# Fitting an antibody to a charged surface on a thermonuclease family protein

This site poses a problem of mixed charge. On the target, a thermonuclease family protein from Alphaproteobacteria, arginines lie among exposed tyrosines and acidic residues, so a carboxylate reaching for a partner can also meet its own kind. The starting antibody Fv approached it with a long run of aspartates in CDR-H3.

Target: MSFSWAKWLAIAALLAAPVGAFADSDHIIGVANVIDGDTIKIHDQRIRLHGIDAPESSQECHRRDGAAWGCGRQAALALRELIGQRPVTCVRQYADRYGRIVGVCSMGGNDINAWLVANGWAVAYRRYSSDYVGAETVARVSGLGIWSGEFVMPWEWRREKRSQIRVHTERRGELPAH

Starting design: VH: QVQLQESGPGLVKPSETLSLTCTVSGGSVSTRNSLWGWIRQPPGKGLEWIGSISSSGNTSYNPSLKSRVTISVDTSKNQFSLKMNSMTAADTAVYYCARIQSPDDDDDDDDDDDVIGYWGQGTLVTVSS VL: QSALTQPPSVSGAPGQRVAISCTGSSANSGLLPDIHWYQQLPRTAPKLLIYGEDNRASGVPDRFSGSQSGTSASLVITGLQPEDEADYFCQSYNLRLGQEVFGTGTKVTVL

This is the structural model for those sequences.
């Protein structure tokens, strides 16, 4: 039985069985489960999308007429629709504080991180990277997604939630839950 | 609520291995989105992070100590531990165990606001012959 | 390794205002935005005092406040009390280096 295609993977396999493209330590490949608008899971590995920040799952945005809409839920749905059942390739950039992978993910050679920002489903997270500032400008100028009305930046939304929890705890005399 | 207590020897001879254990009560060492850390403070000096371990077993270490430090978790005893080889007099310090977590315990948060919310009382380890 | 810079000490009379700076440098590139503050009373463990931009931990009097701009932060104590005499540390996480980073520490003395 010849095993000639192993040369194509350039993998130093000790087991003689191919693991396929999944064995590359810098690349994580597979069908993804969408956790939220900037987080996916492949093979039990949680991957945070590098350099972008999507509305929180409970976050709402406002249309120009003031009507609220679930922009956090819609960002997650947009990502799920984009991916479908196709394999996603994520390239590890670094690990966060918990050792969770932070990556640039693509499908068919198209950068998913960039797509989310360019279509107004996430903002460039400038504190971490300037890579997606250009994509954000396109979405903002075109009035796409969250840029079609008014919204609070996702990091501002998180800060506001923390302040509300602190004020509520102080007024009731309760210790914060952890 | 969560409480942390260090245990282990107060005196270690030069070149020997320090072994400390932190017992977690009022909570679980397996709690998601928590880091379990070790921090030391030489007498009269500042705080130095030694390393952390996540509930999933991922470790991170201070690069200056990495070659001689191991942190581990024992879920059956609800404990995590520090092992530090090749101790010298420069390692004399108060050693704290700690829990790092979101201040509002929201596991959907980015980790940019995580705090050292719980500290053990500290244990002095003296390295002397 | 690359500690955040704090003044070694500050002092004030009871009732006065003191401020403690916490400053990152170019050597601290990659710090997370939030800088947290801890109080260490004599012979005790540190405890969380201020987190994020200006969130007080449970039980912390409102005379303690924080502010932040870029990689620099300030802890302010108004109405200084004798029990505020302690060491104060700022802290953040450096994402580039993968490290928890503490400030050099500031001793507050009440005159």
């Amino acid at each position: 039985m010849s095993f000639s295609w192993a040369k194509w993977l350039a993998i130093a396999a000790l087991l003689a069985a191919p693991v396929g493209a999944f064995a590359d330590s810098d690349h994580i490949i597979g069908v993804a489960n969408v956790i939220d608008g900037d987080t996916i899971k492949i093979h039990d590995q949680r991957i945070r999308l590098h350099g972008i920040d999507a509305p929180e799952s409970s976050q709402e945005c406002h249309r120009r007429d003031g009507a609220a809409w679930g922009c956090g839920r819609q960002a997650a749905l947009a990502l799920r629709e984009l991916i479908g059942q196709r394999p996603v390739t994520c390239v590890r950039q670094y690990a966060d504080r918990y050792g969770r992978i932070v990556g640039v993910c693509s499908m068919g050679g198209n950068d998913i991180n960039a797509w989310l920002v360019a279509n107004g489903w996430a903002v460039a997270y400038r504190r971490y990277s300037s890579d997606y500032v250009g994509a954000e400008t396109v979405a903002r100028v075109s009035g796409l997604g969250i840029w079609s009305g008014e919204f609070v930046m996702p990091w501002e939304w998180r800060r506001e939630k923390r302040s509300q929890i602190r004020v509520h705890t102080e007024r009731r005399g309760e210790l914060p839950a952890h | 609520q969560v409480q942390l207590q260090e245990s282990g020897p107060g005196l270690v001879k030069p070149s020997e291995t320090l072994s400390l254990t932190c017992t977690v009560s009022g909570g679980s060492v397996s709690t998601r989105n928590s880091l379990w850390g070790w921090i030391r403070q030489p007498p009269g000096k500042g705080l130095e992070w030694i390393g952390s371990i996540s509930s999933s077993g991922n470790t991170s270490y201070n690069p200056s100590l990495k070659s001689r430090v191991t942190i581990s978790v024992d879920t059956s005893k609800n404990q995590f531990s520090l092992k530090m080889n090749s101790m010298t007099a420069a390692d004399t310090a108060v050693y704290y165990c700690a829990r790092i977590q979101s201040p509002d315990d929201d596991d959907d948060d980015d980790d940019d606001d995580d705090v050292i919310g719980y500290w053990g009382q500290g244990t002095l380890v003296t390295v002397s012959s | 390794q690359s500690a955040l810079t704090q003044p070694p000490s500050v002092s004030g009379a009871p009732g006065q205002r003191v401020a403690i700076s916490c400053t990152g440098s170019s050597a601290n590139s990659g710090l997370l935005p939030d800088i947290h503050w801890y109080q260490q009373l004599p012979r005790t463990a540190p405890k969380l005092l201020i987190y994020g931009e200006d969130n007080r931990a449970s039980g912390v009097p409102d005379r303690f406040s924080g502010s932040q701009s870029g990689t620099s932060a300030s802890l302010v104590i108004t109405g200084l009390q004798p029990e505020d005499e302690a060491d104060y540390f700022c802290q953040s996480y450096n994402l580039r280096l993968g490290q928890e980073v503490f400030g050099t520490g500031t001793k507050v003395t009440v005159l």

Numbering is sequential along each chain. However plausible they look, all structures and binding effects here were computed, not measured.

## Light-chain Pro33Asp/Asn55Glu

Consider light-chain Pro33Asp/Asn55Glu, which was predicted to improve binding. In CDR-L1, the proline had rested against target Arg127; the aspartate formed a salt bridge with target Arg97 and hydrogen bonds to Arg127 and Tyr128. In CDR-L2, the asparagine had only grazed target Ser163 and Arg166; the glutamate hydrogen-bonded to the former, paired with the latter and lay against Arg159. Both acids plausibly suited their basic surroundings, though their contributions could not be separated. Both were carried forward.

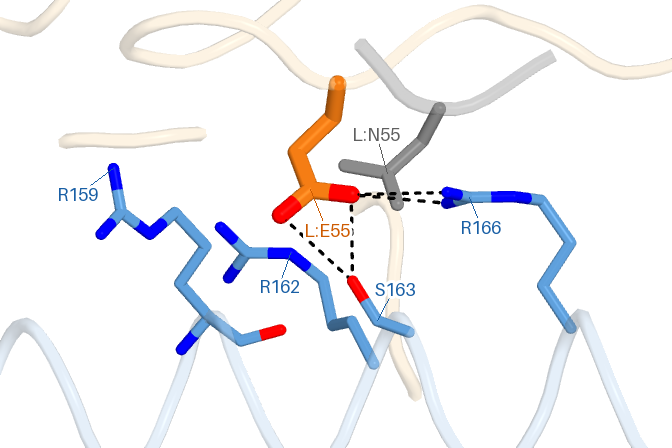
Light-chain Asn55Glu, with the old side chain gray, the new one orange, and target Arg159, Arg162, Ser163 and Arg166 blue. Each close-up shows one of several predicted models, with close polar atoms joined by dashes; the text follows the consensus of the predictions, so the two can differ.

## Heavy-chain Asp113Tyr

One would expect heavy-chain Asp113Tyr to bind more weakly than the best design so far. This CDR-H3 position traded a salt bridge with target Arg162 for a hydrogen bond, and the pose shifted. A neutral ring was probably a poorer partner for the arginine, and the aspartate stayed.

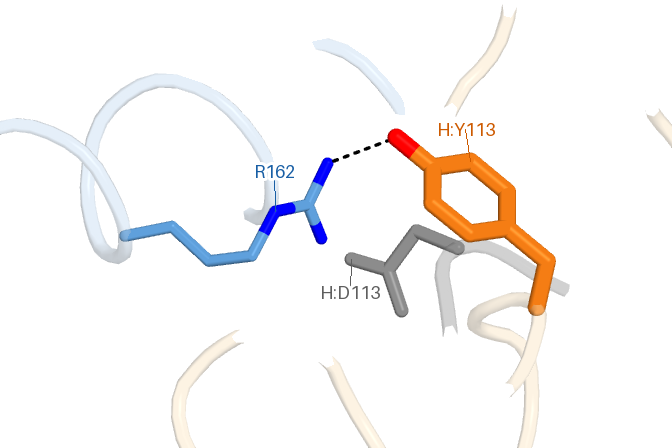
Heavy-chain Asp113Tyr beside target Arg162.

## Heavy-chain Leu35Tyr/Asp111Glu/Asp113Asn and light-chain Gly30Leu

With heavy-chain Leu35Tyr/Asp111Glu/Asp113Asn and light-chain Gly30Leu, predicted affinity fell sharply. Heavy-chain Leu35, in CDR-H1, had lain against target Arg97 and Tyr98, while Asp111 and Asp113 had paired with target Arg100 and Arg162. Light-chain Gly30 had made no consistent contact. The variant could not be placed reliably, so no single change could be blamed, and all were dropped.

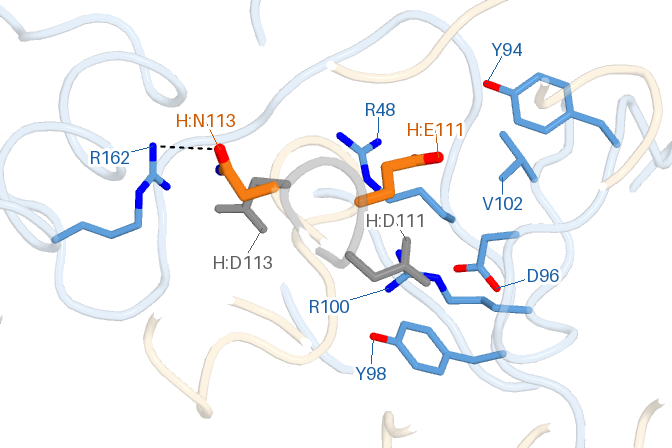
Heavy-chain Asp111Glu/Asp113Asn with target residues including Asp96, Tyr98, Arg100 and Arg162.

## Light-chain Ser92Thr

What light-chain Ser92Thr did to predicted binding was essentially nothing. Either side chain at this CDR-L3 position merely brushed target Arg97, so the extra methyl group apparently had little to offer. The serine remained.

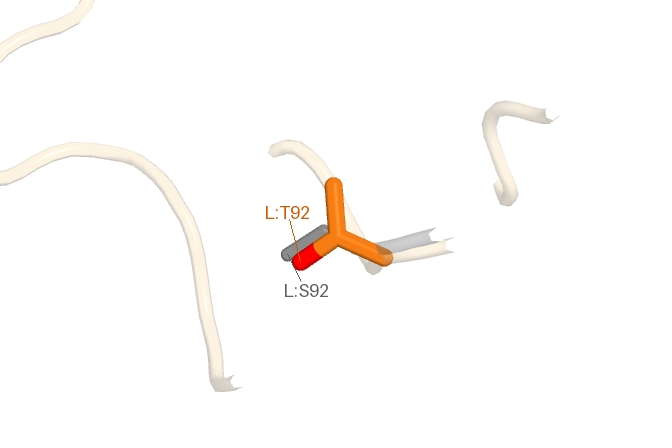
Light-chain Ser92Thr, with no target residue close enough to draw.

## Heavy-chain Asp106Glu

In the heavy-chain Asp106Glu variant, the modelled hold on the target was about the same. The longer acid in CDR-H3 still only skimmed target Lys161, forming no salt bridge. It was not adopted.

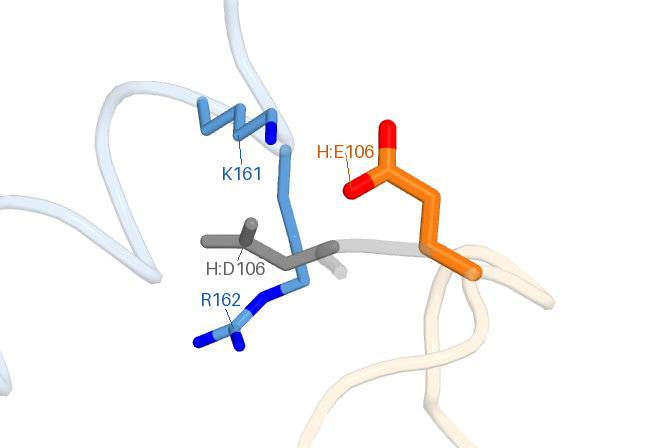
Heavy-chain Asp106Glu near target Lys161 and Arg162, with the old binder laid onto the new pose.

## Heavy-chain Ser60Leu

Heavy-chain Ser60Leu tightened predicted binding. The CDR-H2 serine had made no lasting contact, whereas leucine reached target Arg97, whose aliphatic stem can accommodate a hydrophobic neighbor. Light-chain Tyr93 also gained hydrogen bonds to the backbone of target Ala95 and Asp96. These gains evidently outweighed light-chain Glu55 losing its bonds to target Ser163 and Arg166, and the leucine was kept.

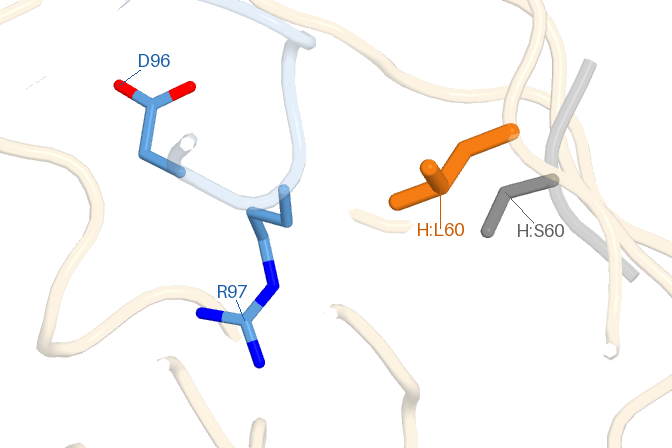
Heavy-chain Ser60Leu beside target Asp96 and Arg97.

## Heavy-chain Asp114Asn

Heavy-chain Asp114Asn would be expected to bind less tightly than the best design so far. The CDR-H3 aspartate had nestled against target Arg97 and Tyr98, hydrogen-bonding to the tyrosine. The asparagine lay against target Arg162 instead, the pose moved, and heavy-chain Asp110 lost its salt bridge to target Arg158. The carboxylate may have helped position the loop, and it was retained.

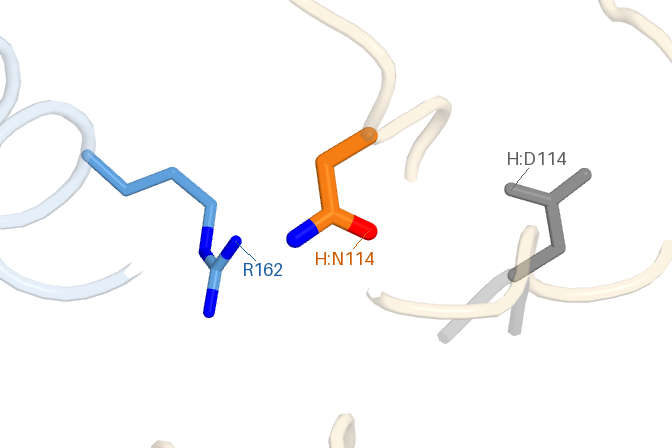
Heavy-chain Asp114Asn near target Arg162, with the old binder laid onto the new pose.

## Heavy-chain Pro103Glu

For heavy-chain Pro103Glu, computed affinity decreased. The proline had leaned on target Arg162, but the glutamate found no stable partner. The pose shifted, breaking the link between heavy-chain Asp110 and target Arg158 and bringing heavy-chain Asp107 near target Glu56. Proline's rigidity may have organized this acidic CDR-H3, and the change was discarded.

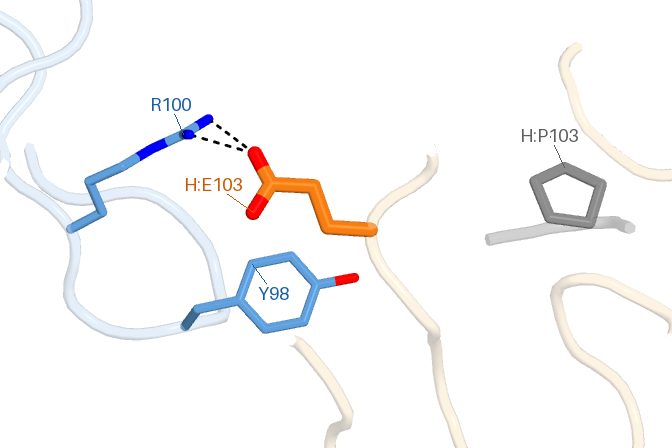
Heavy-chain Pro103Glu and target Tyr98 and Arg100, with the old binder laid onto the new pose.

## Light-chain Ser92Leu

What light-chain Ser92Leu did to modelled binding was reduce it. The marginal contact with target Arg97 vanished, light-chain Tyr93 lost its hydrogen bond to target Asp96, and heavy-chain Asp111 parted from target Arg100. Since threonine had been tolerated, the bulkier, nonpolar leucine perhaps disturbed its neighbors. Serine stayed.

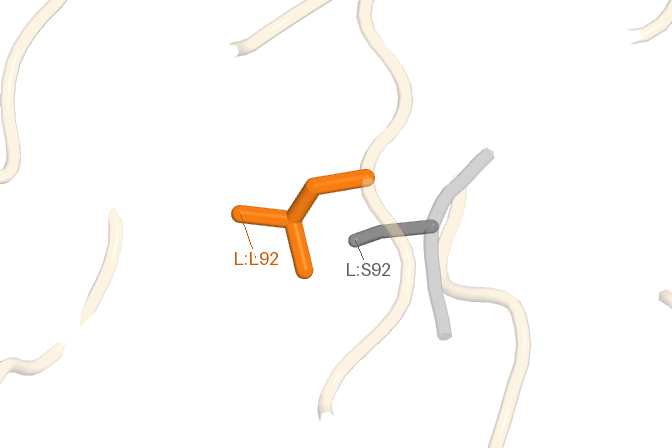
Light-chain Ser92Leu, with no target residue near enough to show.

## Light-chain Arg56Trp/Tyr93Arg/Leu95Glu/Glu100Asp

In the light-chain Arg56Trp/Tyr93Arg/Leu95Glu/Glu100Asp variant, the predicted hold was far weaker. Arg56, in CDR-L2, had scarcely reached target Arg166. In CDR-L3, Tyr93 had gripped target Ala95 through Arg97, Leu95 had met target Tyr94 and Tyr128, and Glu100 had paired with target Arg97. Putting charges in place of the ring and the leucine may have been costly, but without a trustworthy pose the cause remained unresolved. None was kept.

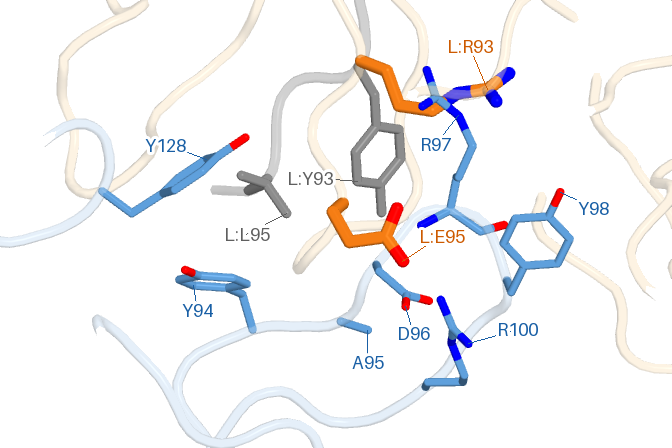
Light-chain Tyr93Arg/Leu95Glu near target Tyr94, Asp96, Arg97 and Tyr128, with the variant laid onto the earlier design's pose.

## Heavy-chain Ser55Asp

Consider next heavy-chain Ser55Asp, which improved computed binding. The CDR-H2 serine had no regular partner, and the aspartate only just reached target Tyr98. Elsewhere, light-chain Glu55 recovered its salt bridge with target Arg166. The local contacts did not explain the gain, though attraction to a basic surface may have contributed. The change was carried forward.

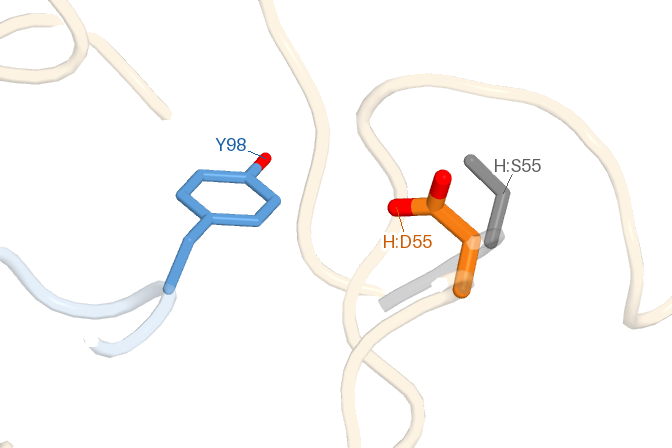
Heavy-chain Ser55Asp near target Tyr98.

## Heavy-chain Asp110Trp

One would expect heavy-chain Asp110Trp to bind more weakly than the best design so far. This CDR-H3 aspartate had bridged target Arg48 and Arg158 while lying close to target Asp53 and Glu56. Tryptophan removed that repulsion but also the salt bridges, merely resting on Arg158. The attraction seemingly mattered more, and the aspartate remained.

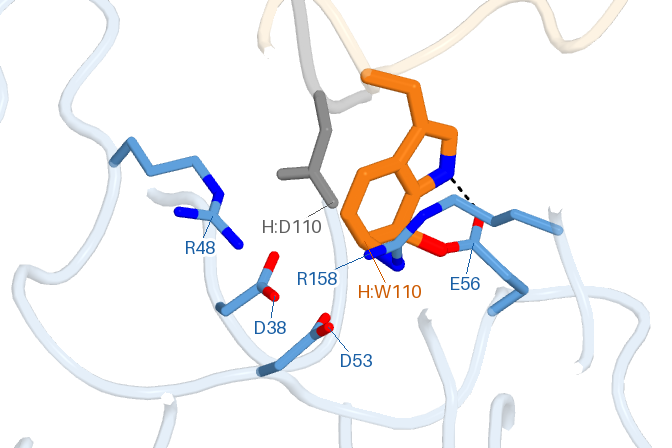
Heavy-chain Asp110Trp among target Asp38, Arg48, Asp53, Glu56 and Arg158.

## Heavy-chain Asp114His and light-chain Leu31Asp/Arg56Tyr/Tyr93Leu

With heavy-chain Asp114His and light-chain Leu31Asp/Arg56Tyr/Tyr93Leu, modelled affinity dropped steeply. The changes removed the heavy-chain acid bonded to target Tyr98, the CDR-L1 leucine against target Tyr94 and Tyr128, a peripheral arginine, and the CDR-L3 tyrosine bonded to the target backbone. No dependable pose emerged to apportion the damage, and the set was rejected.

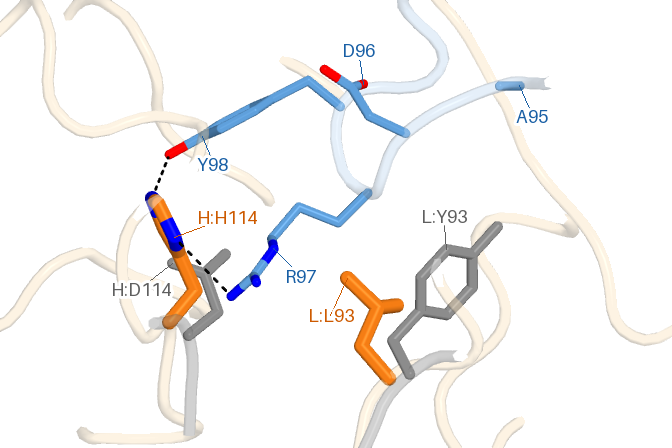
Heavy-chain Asp114His and light-chain Tyr93Leu with target Ala95, Asp96, Arg97 and Tyr98.

## Heavy-chain Asp111Ser/Asp112Glu and light-chain Asp34Pro/Gly98Ser

What heavy-chain Asp111Ser/Asp112Glu and light-chain Asp34Pro/Gly98Ser did to predicted binding was improve it. Heavy-chain Ser111 gave up the salt bridge with target Arg100 but escaped repulsion from Asp96, keeping a backbone hydrogen bond to Arg97. Heavy-chain Glu112 preserved the hydrogen bond to target Tyr125 and added a salt bridge with Arg158, despite nearing Asp53. Light-chain Pro34 replaced a salt bridge to target Arg127 with simple packing, and light-chain Ser98 newly grazed target Ala95. Better placement of charge may explain the gain, but no change was tested alone. All were kept.

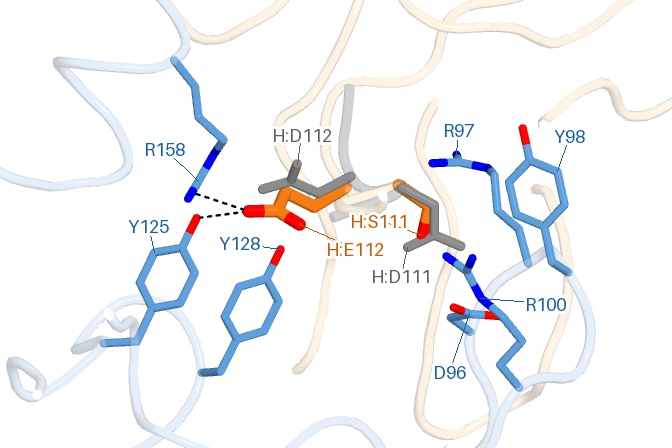
Heavy-chain Asp111Ser/Asp112Glu with target residues including Asp96, Arg97, Arg100, Tyr125 and Arg158.

## The resulting design

That variant was the best overall, with a confidently modelled interface and far better predicted binding than the start. It carried heavy-chain Ser55Asp/Ser60Leu/Asp111Ser/Asp112Glu and light-chain Pro33Asp/Asp34Pro/Asn55Glu/Gly98Ser.

Final design: VH: QVQLQESGPGLVKPSETLSLTCTVSGGSVSTRNSLWGWIRQPPGKGLEWIGSISDSGNTLYNPSLKSRVTISVDTSKNQFSLKMNSMTAADTAVYYCARIQSPDDDDDDDSEDDVIGYWGQGTLVTVSS VL: QSALTQPPSVSGAPGQRVAISCTGSSANSGLLDPIHWYQQLPRTAPKLLIYGEDERASGVPDRFSGSQSGTSASLVITGLQPEDEADYFCQSYNLRLSQEVFGTGTKVTVL

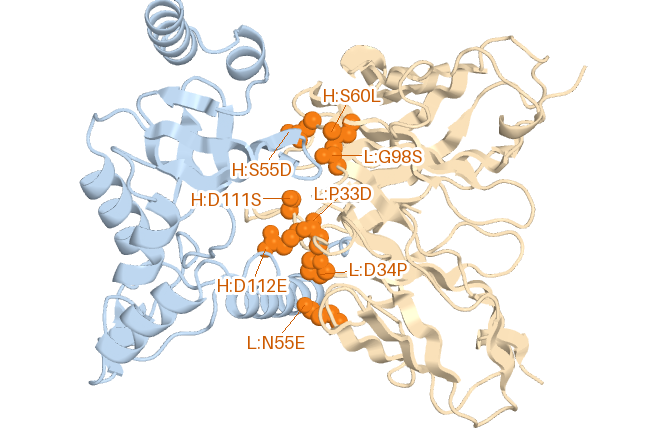
The whole final complex, with the target pale blue, the binder pale orange and side chains differing from the start as orange spheres.

## What this target wants

The predictions favored acids placed directly against target arginines: heavy-chain Asp110 at Arg48 and Arg158, heavy-chain Asp113 at Arg162, and, with less isolated evidence, heavy-chain Glu112 at Arg158 and light-chain Glu55 at Arg159 and Arg162.

Target Arg97 and Tyr98 formed a hub, met by heavy-chain Leu35, Leu60 and Asp114 and light-chain Asp33, Tyr93 and Glu100. The favored designs combined carboxylates with hydrophobic packing there, and kept light-chain leucines 31 and 95 against the target's tyrosines.

The predictions argued against trading paired acids for aromatic rings, neutralizing heavy-chain Asp114, putting a bulky residue at light-chain 92, or replacing several established contacts with quite different chemistry at once. Nor was extra negative charge always welcome: at heavy-chain 103, proline was preferred to an acid that found no partner.